Q: Which surface of the addiction module toxin RelE, from the Parcubacteria group, does this antibody Fv cover?
The target sequence: MKIVILFTVHTFLDKLDAPVRSEAYKLLDLLEQYGHSLSMPVAKPIGGGLWELRLTGRPQIRMLYSFCDGFPVVVIALQKQRSALPQSAIELAKRRFSEYCK
The starting VH and VL: VH: EVQLQQSGPELVQPGASVKISCKTSGYTFTVRDMHWVKQSHGKSLEWIGGIYPGDDQKSYKQSFKDKATLTVDKSSSTAYMELNSLTSEDSAVYYCATIERDYWGQGTLVTVSA VL: DILLTQSPAILSVSPGERVSFSCRASQSISSRLHWFQQRINGSPRLLIEYANKLESGIPSRFSGSGSGTDFTLTINSVESEDIADYYCQQTLELTMTFGSGTKLEIK

This is the structural model for those sequences.
């Protein structure tokens, strides 16, 4: 299916060590294949139509996405350093998505 | 409607620099990436690099890292590419594009005199 | 870099014929393959995104198929306005690449 990955997500992933980057792109491949059907443990809804792709292990990577006209748009990638996602990252993801999908 | 309007053709001497502009309208400039593409005469398209205006993140194809510099001006919704130390191999048409959508500039011809 | 191999380099057909363009990737690119048309003196124009999704405003005689490494663009019944170069592009990774193109000529 269609998947939109914002450039800033690609540049974040490009800075990761090769094994971690490969695993992150495998998760994006699963999102492309399954879309709305992708669920725990790899994907978690986080409210307001926003979802989280979850790379567990070291480092813990999170990619935030939502659906525009049935296709996923991935708007932020980050390394999780606390037990919860920063509220500023969630707010930025929502703003980027709403500006993308008008 | 989305429009990408590029600056006009350039005729320059070897060793000079050129800065190409790509003025955008009809979409939110800061939320979409901008890509630059080179097309030498009779040859295929070659990706130079891209920039995300929202946070100024940019990346270049390795062969262009020392050749091209991408910048944006958010207040005018304009992207720029500067090419330095020009040689005859840099003579080409250069496009800006938002490749996820079908929006391309009209192209800018750069001719480096022999 | 992911290499895209387009074949043949030139297609020469009569008006109304069905024509197919081939693009092969050096590794799997899932469905992240896009097709462009470029008329003489024109900018590239997106025809098909994500292997088989026809862009708005493109005639229905154009279609795309394939996934993984083998992709095909098809024109059902070629018209004179379809004289152009056709390129495939992959967007699997940050470094995008284009095929070398196939020129469509009308006999």

A: It covers a loop near the N terminus and neighbouring helices, a patch with both hydrophobic and charged side chains. All structures and outcomes here come from prediction, with no binding measured. Numbering is sequential along each chain, and residues without a VH or VL label are the target's.

Q: What does VH Val31Asp do?

A: The valine, in CDR-H1, rests against Glu99 and Tyr100. The change brings a large predicted gain, and this design becomes the current lead. The aspartate loses Tyr100 and sits near the like-charged Glu99, which hardly explains the result. Shifts elsewhere may matter: VH Gln57 reaches Thr8 and VL Glu93 reaches Tyr25, although VH Tyr52 and VH Asp55 give up contacts.

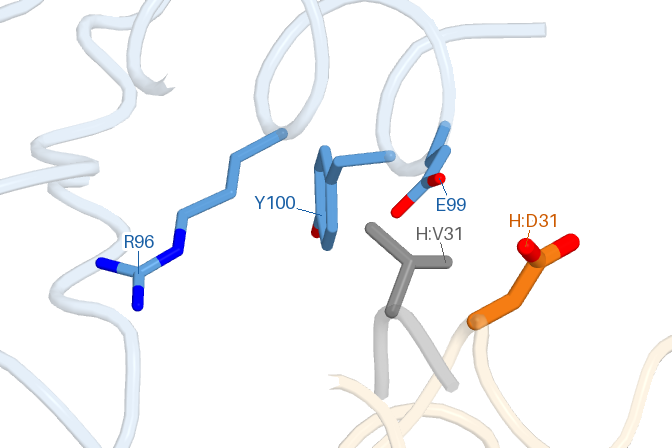
VH Val31Asp beside Arg96, Glu99 and Tyr100, with the old side chain gray, the new one orange and target residues blue. Each close-up shows one of several predicted models, with close polar atoms joined by dashes; a bond that most other predictions lack is treated as absent in the text.

Q: How does VL Leu94Phe fare?

A: This CDR-L3 leucine nestles among Phe7, His10, Thr11 and Asp14. Predicted binding is sharply reduced. No reliable binding mode emerges, perhaps because a rigid ring fits poorly there.

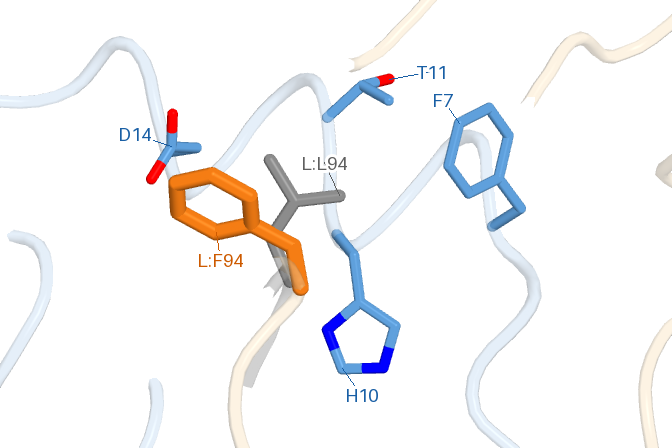
VL Leu94Phe overlaid on the lead's pose, with Phe7, His10, Thr11 and Asp14.

Q: And its neighbour, with VL Glu93Gln?

A: The glutamate lies against Tyr25. The design ranks far worse. Glutamine still touches Tyr25, so the contacts offer no explanation, though the lost charge may matter.

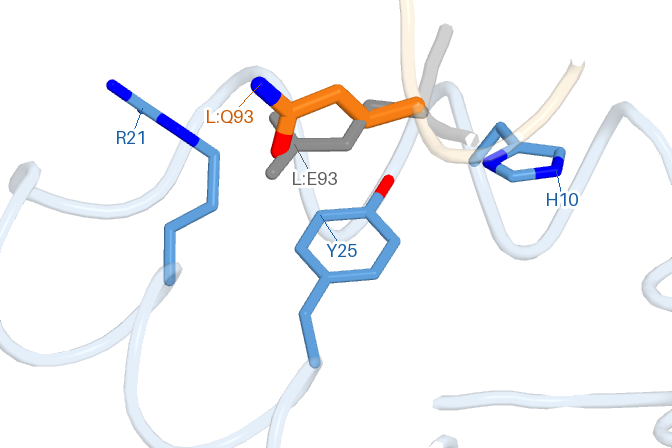
VL Glu93Gln with His10, Arg21 and Tyr25.

Q: What about VL Leu94Tyr?

A: Again the leucine touching Phe7, His10, Thr11 and Asp14 is replaced, and the predicted loss is large. The complex cannot be placed with confidence, suggesting that a hydroxyl does not make a ring easier to accommodate.

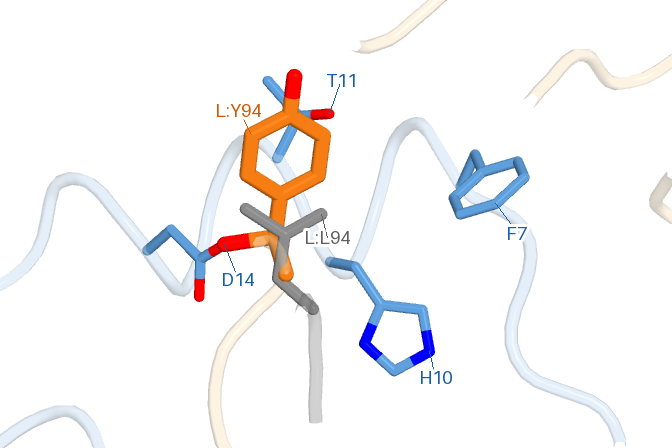
VL Leu94Tyr with Phe7, His10, Thr11 and Asp14.

Q: What follows from VH Gln57Glu?

A: In CDR-H2, the glutamine touches Thr8 and hydrogen-bonds to Thr11. Predicted binding is essentially unchanged, so the current lead stays. Glutamate touches Thr11 and forms a salt bridge with Lys15, but the glutamine's hydrogen bond and Thr8 contact go, as does the contact of VH Ser59 with Phe7. These plausibly cancel out.

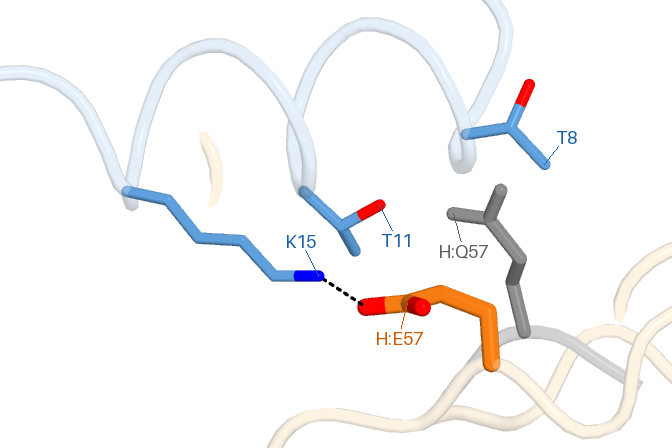
VH Gln57Glu with Thr8, Thr11 and Lys15.

Q: How does VL Ser30Tyr compare?

A: The CDR-L1 serine hydrogen-bonds to Glu32. The change is expected to hurt badly. The docking becomes uncertain; tyrosine is probably too long to put its hydroxyl where serine does.

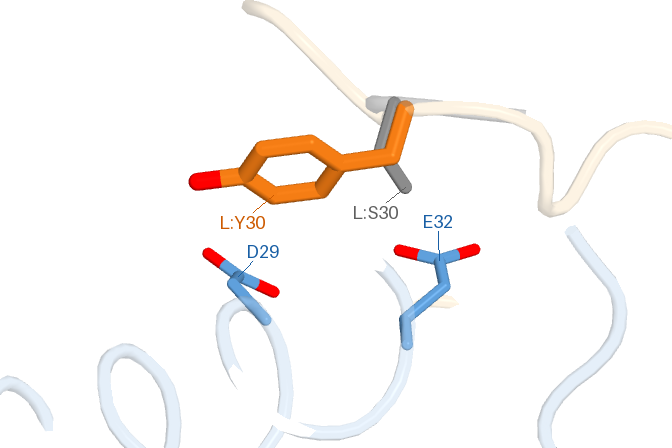
VL Ser30Tyr overlaid on the lead's pose, with Asp29 and Glu32.

Q: What happens with VL Tyr50Met?

A: This CDR-L2 tyrosine lies along Lys2 and Ile3 and hydrogen-bonds to the Ile3 backbone. Replacing it is predicted to destabilize the complex greatly. No dependable pose results, possibly because methionine supplies neither the flat ring nor the hydroxyl.

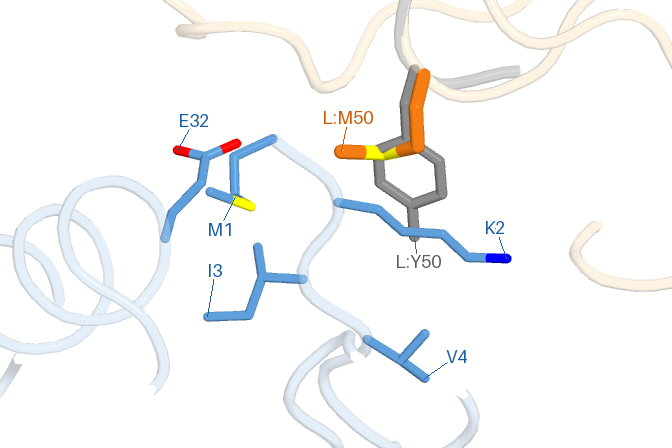
VL Tyr50Met overlaid on the lead's pose, with Met1, Lys2, Ile3, Val4 and Glu32.

Q: And VL Glu49Ile, in the framework?

A: The glutamate forms a salt bridge with Lys2. A large predicted loss follows, with no settled binding mode. Isoleucine cannot pair with the lysine's charge, which is the likely cost.

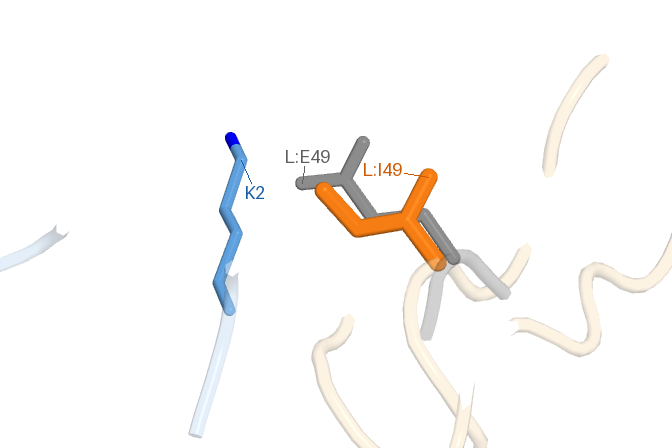
VL Glu49Ile with Lys2.

Q: What does VH Ser59His do?

A: The serine, in CDR-H2, sits against Phe7 and Thr11. With histidine the design ranks far worse. Its placement is unreliable, and the larger ring may crowd that helix.

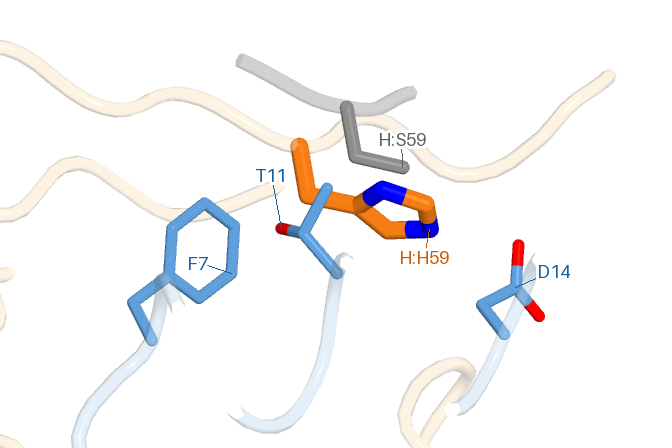
VH Ser59His with Phe7, Thr11 and Asp14.

Q: How about VL Leu94Val?

A: This shortens the side chain lying among Phe7, His10, Thr11 and Asp14. Predicted binding is greatly reduced, and the pose is again uncertain. Valine may fall short where the rings seem too bulky, suggesting a site that suits leucine's particular shape.

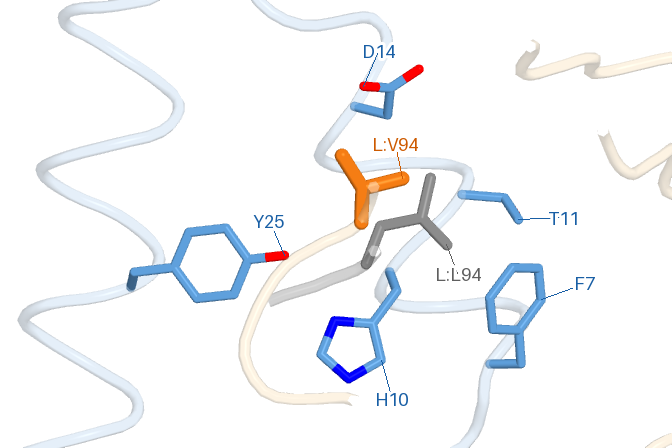
VL Leu94Val with Phe7, His10, Thr11, Asp14 and Tyr25.

Q: What comes of VL Glu93Tyr?

A: The glutamate's partner is Tyr25. The design ranks worse, though by less than with glutamine. The new ring keeps the Tyr25 contact. Both replacements are neutral, which hints that the charge is useful, but no salt bridge confirms it.

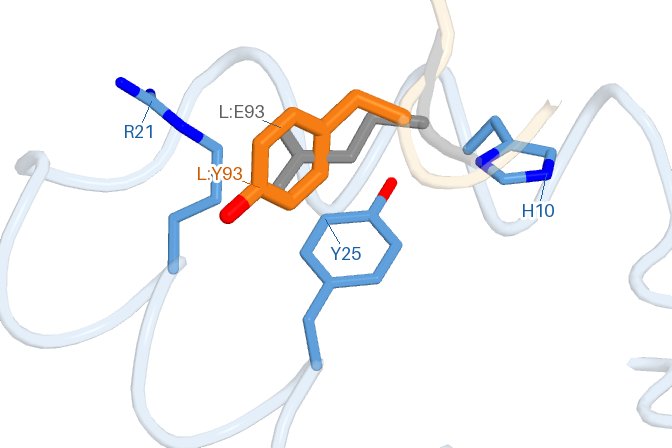
VL Glu93Tyr with His10, Arg21 and Tyr25.

Q: And VH Gly50Arg?

A: This CDR-H2 glycine only grazes Phe7. The change is predicted to be strongly destabilizing. No convincing arrangement appears, probably because a long, charged side chain has no room beside Phe7.

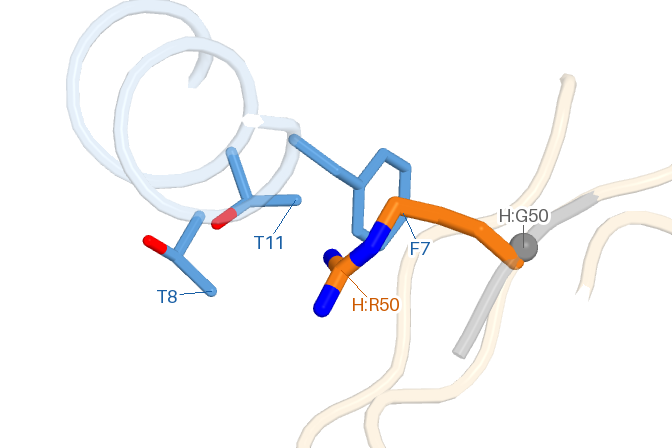
VH Gly50Arg overlaid on the lead's pose, with Phe7, Thr8 and Thr11.

Q: What about VL Leu92Tyr?

A: The leucine, in CDR-L3, makes only glancing contact with His10 and Tyr25. Predicted binding is greatly improved, and this becomes the current lead, retaining VH Asp31. The tyrosine lies against Tyr25 and Asp29 and hydrogen-bonds to Asp29, while VH Tyr52 gains a hydrogen bond to Glu99. A ring with a polar tip seems to fill space that leucine leaves open.

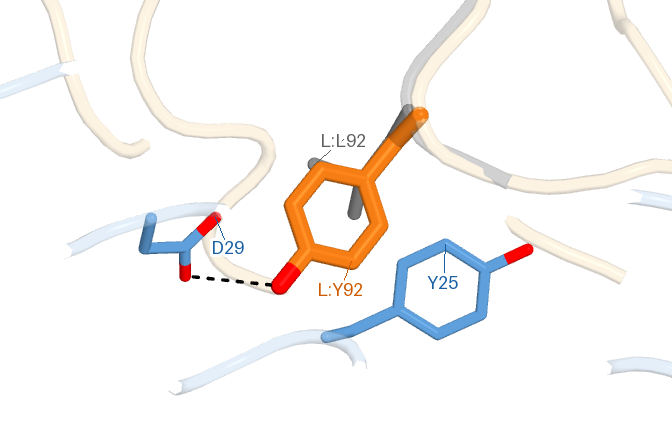
VL Leu92Tyr with Tyr25 and Asp29.

Q: How does VL Tyr50Arg do?

A: It removes the tyrosine that touches Lys2 and Ile3 and bonds to the Ile3 backbone. The predicted loss is large, and no trustworthy pose remains. As with methionine, the missing ring and hydroxyl may be responsible, and arginine could also repel Lys2.

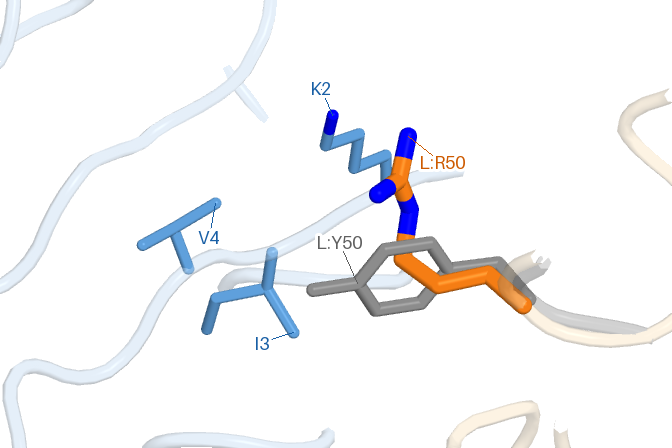
VL Tyr50Arg overlaid on the lead's pose, with Lys2, Ile3 and Val4.

Q: And VL Tyr92Ile?

A: The tyrosine contacts Tyr25 and hydrogen-bonds to Asp29. Isoleucine is expected to hurt considerably. The binding mode becomes doubtful; like the original leucine, isoleucine presumably lacks the reach and the hydroxyl to engage Asp29.

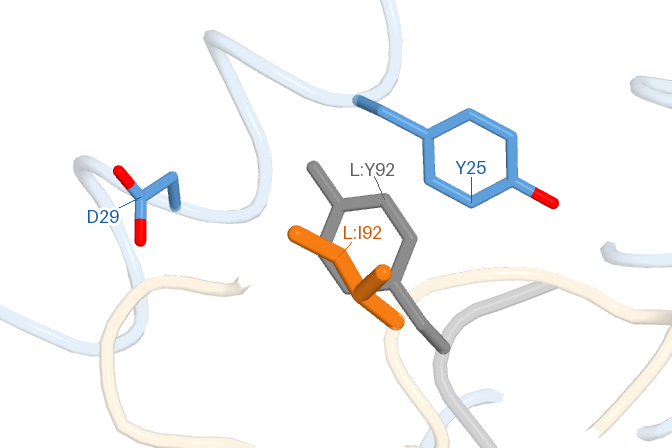
VL Tyr92Ile with Tyr25 and Asp29.

Q: What does VL Leu94Tyr do with VL Tyr92 present?

A: The leucine still touches Phe7, His10, Thr11 and Asp14. This design ranks far worse than the current lead. The tyrosine contacts Phe7, His10 and Asp14 but misses Thr11. VH Tyr52 loses Thr8 and its hydrogen bond to Glu99, and VH Gln57 trades packing against Thr8 for a hydrogen bond to it. The ring may be nudging the whole interface out of position.

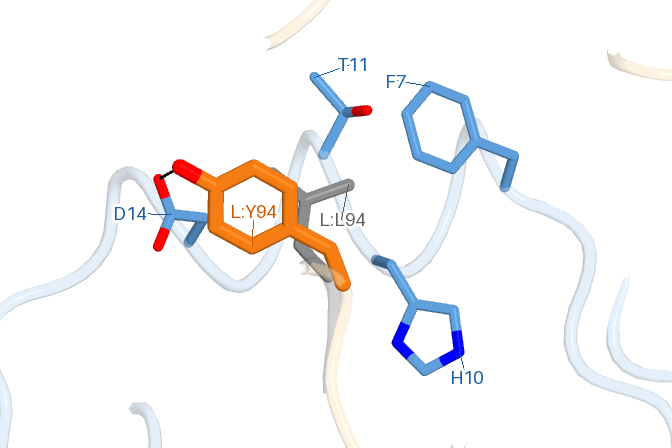
VL Leu94Tyr with Phe7, His10, Thr11 and Asp14.

Q: Which design is best overall?

A: The one combining VH Val31Asp and VL Leu92Tyr. It ranks far better than the start and has a confidently predicted interface, in which VH Asp31 also forms a salt bridge with Lys102.
Its sequences: VH: EVQLQQSGPELVQPGASVKISCKTSGYTFTDRDMHWVKQSHGKSLEWIGGIYPGDDQKSYKQSFKDKATLTVDKSSSTAYMELNSLTSEDSAVYYCATIERDYWGQGTLVTVSA VL: DILLTQSPAILSVSPGERVSFSCRASQSISSRLHWFQQRINGSPRLLIEYANKLESGIPSRFSGSGSGTDFTLTINSVESEDIADYYCQQTYELTMTFGSGTKLEIK

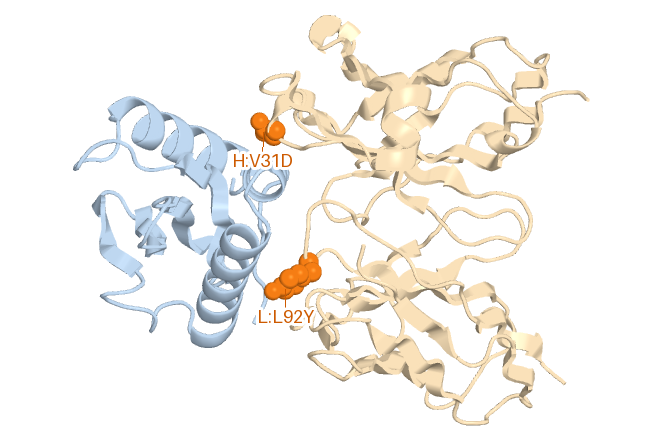
The whole final complex, with the target pale blue, the binder pale orange and side chains that differ from the start as orange spheres.

Q: What does this target want from a binder?

A: Around Phe7, the predictions favor a close fit: leucine at VL 94 and small residues at VH 50 and 59. Tyrosine is preferred at VL 92, reaching Tyr25 and Asp29, and at VL 50, meeting the Ile3 backbone. So are glutamate at VL 49 for Lys2 and serine at VL 30 for Glu32. Aspartate at VH 31 and glutamate at VL 93 are favored for less clear reasons, while VH 57 accepts glutamine or glutamate. Salt bridges from VL Arg32 to Asp29 and Glu32, and from VH Asp55 to Arg96, also support the modelled interface, though neither position is varied.

The predictions argue against adding bulk near Phe7, shortening VL Leu94, neutralizing VL Glu49 or VL Glu93, and replacing VL Tyr50 or VL Tyr92 with non-aromatic side chains.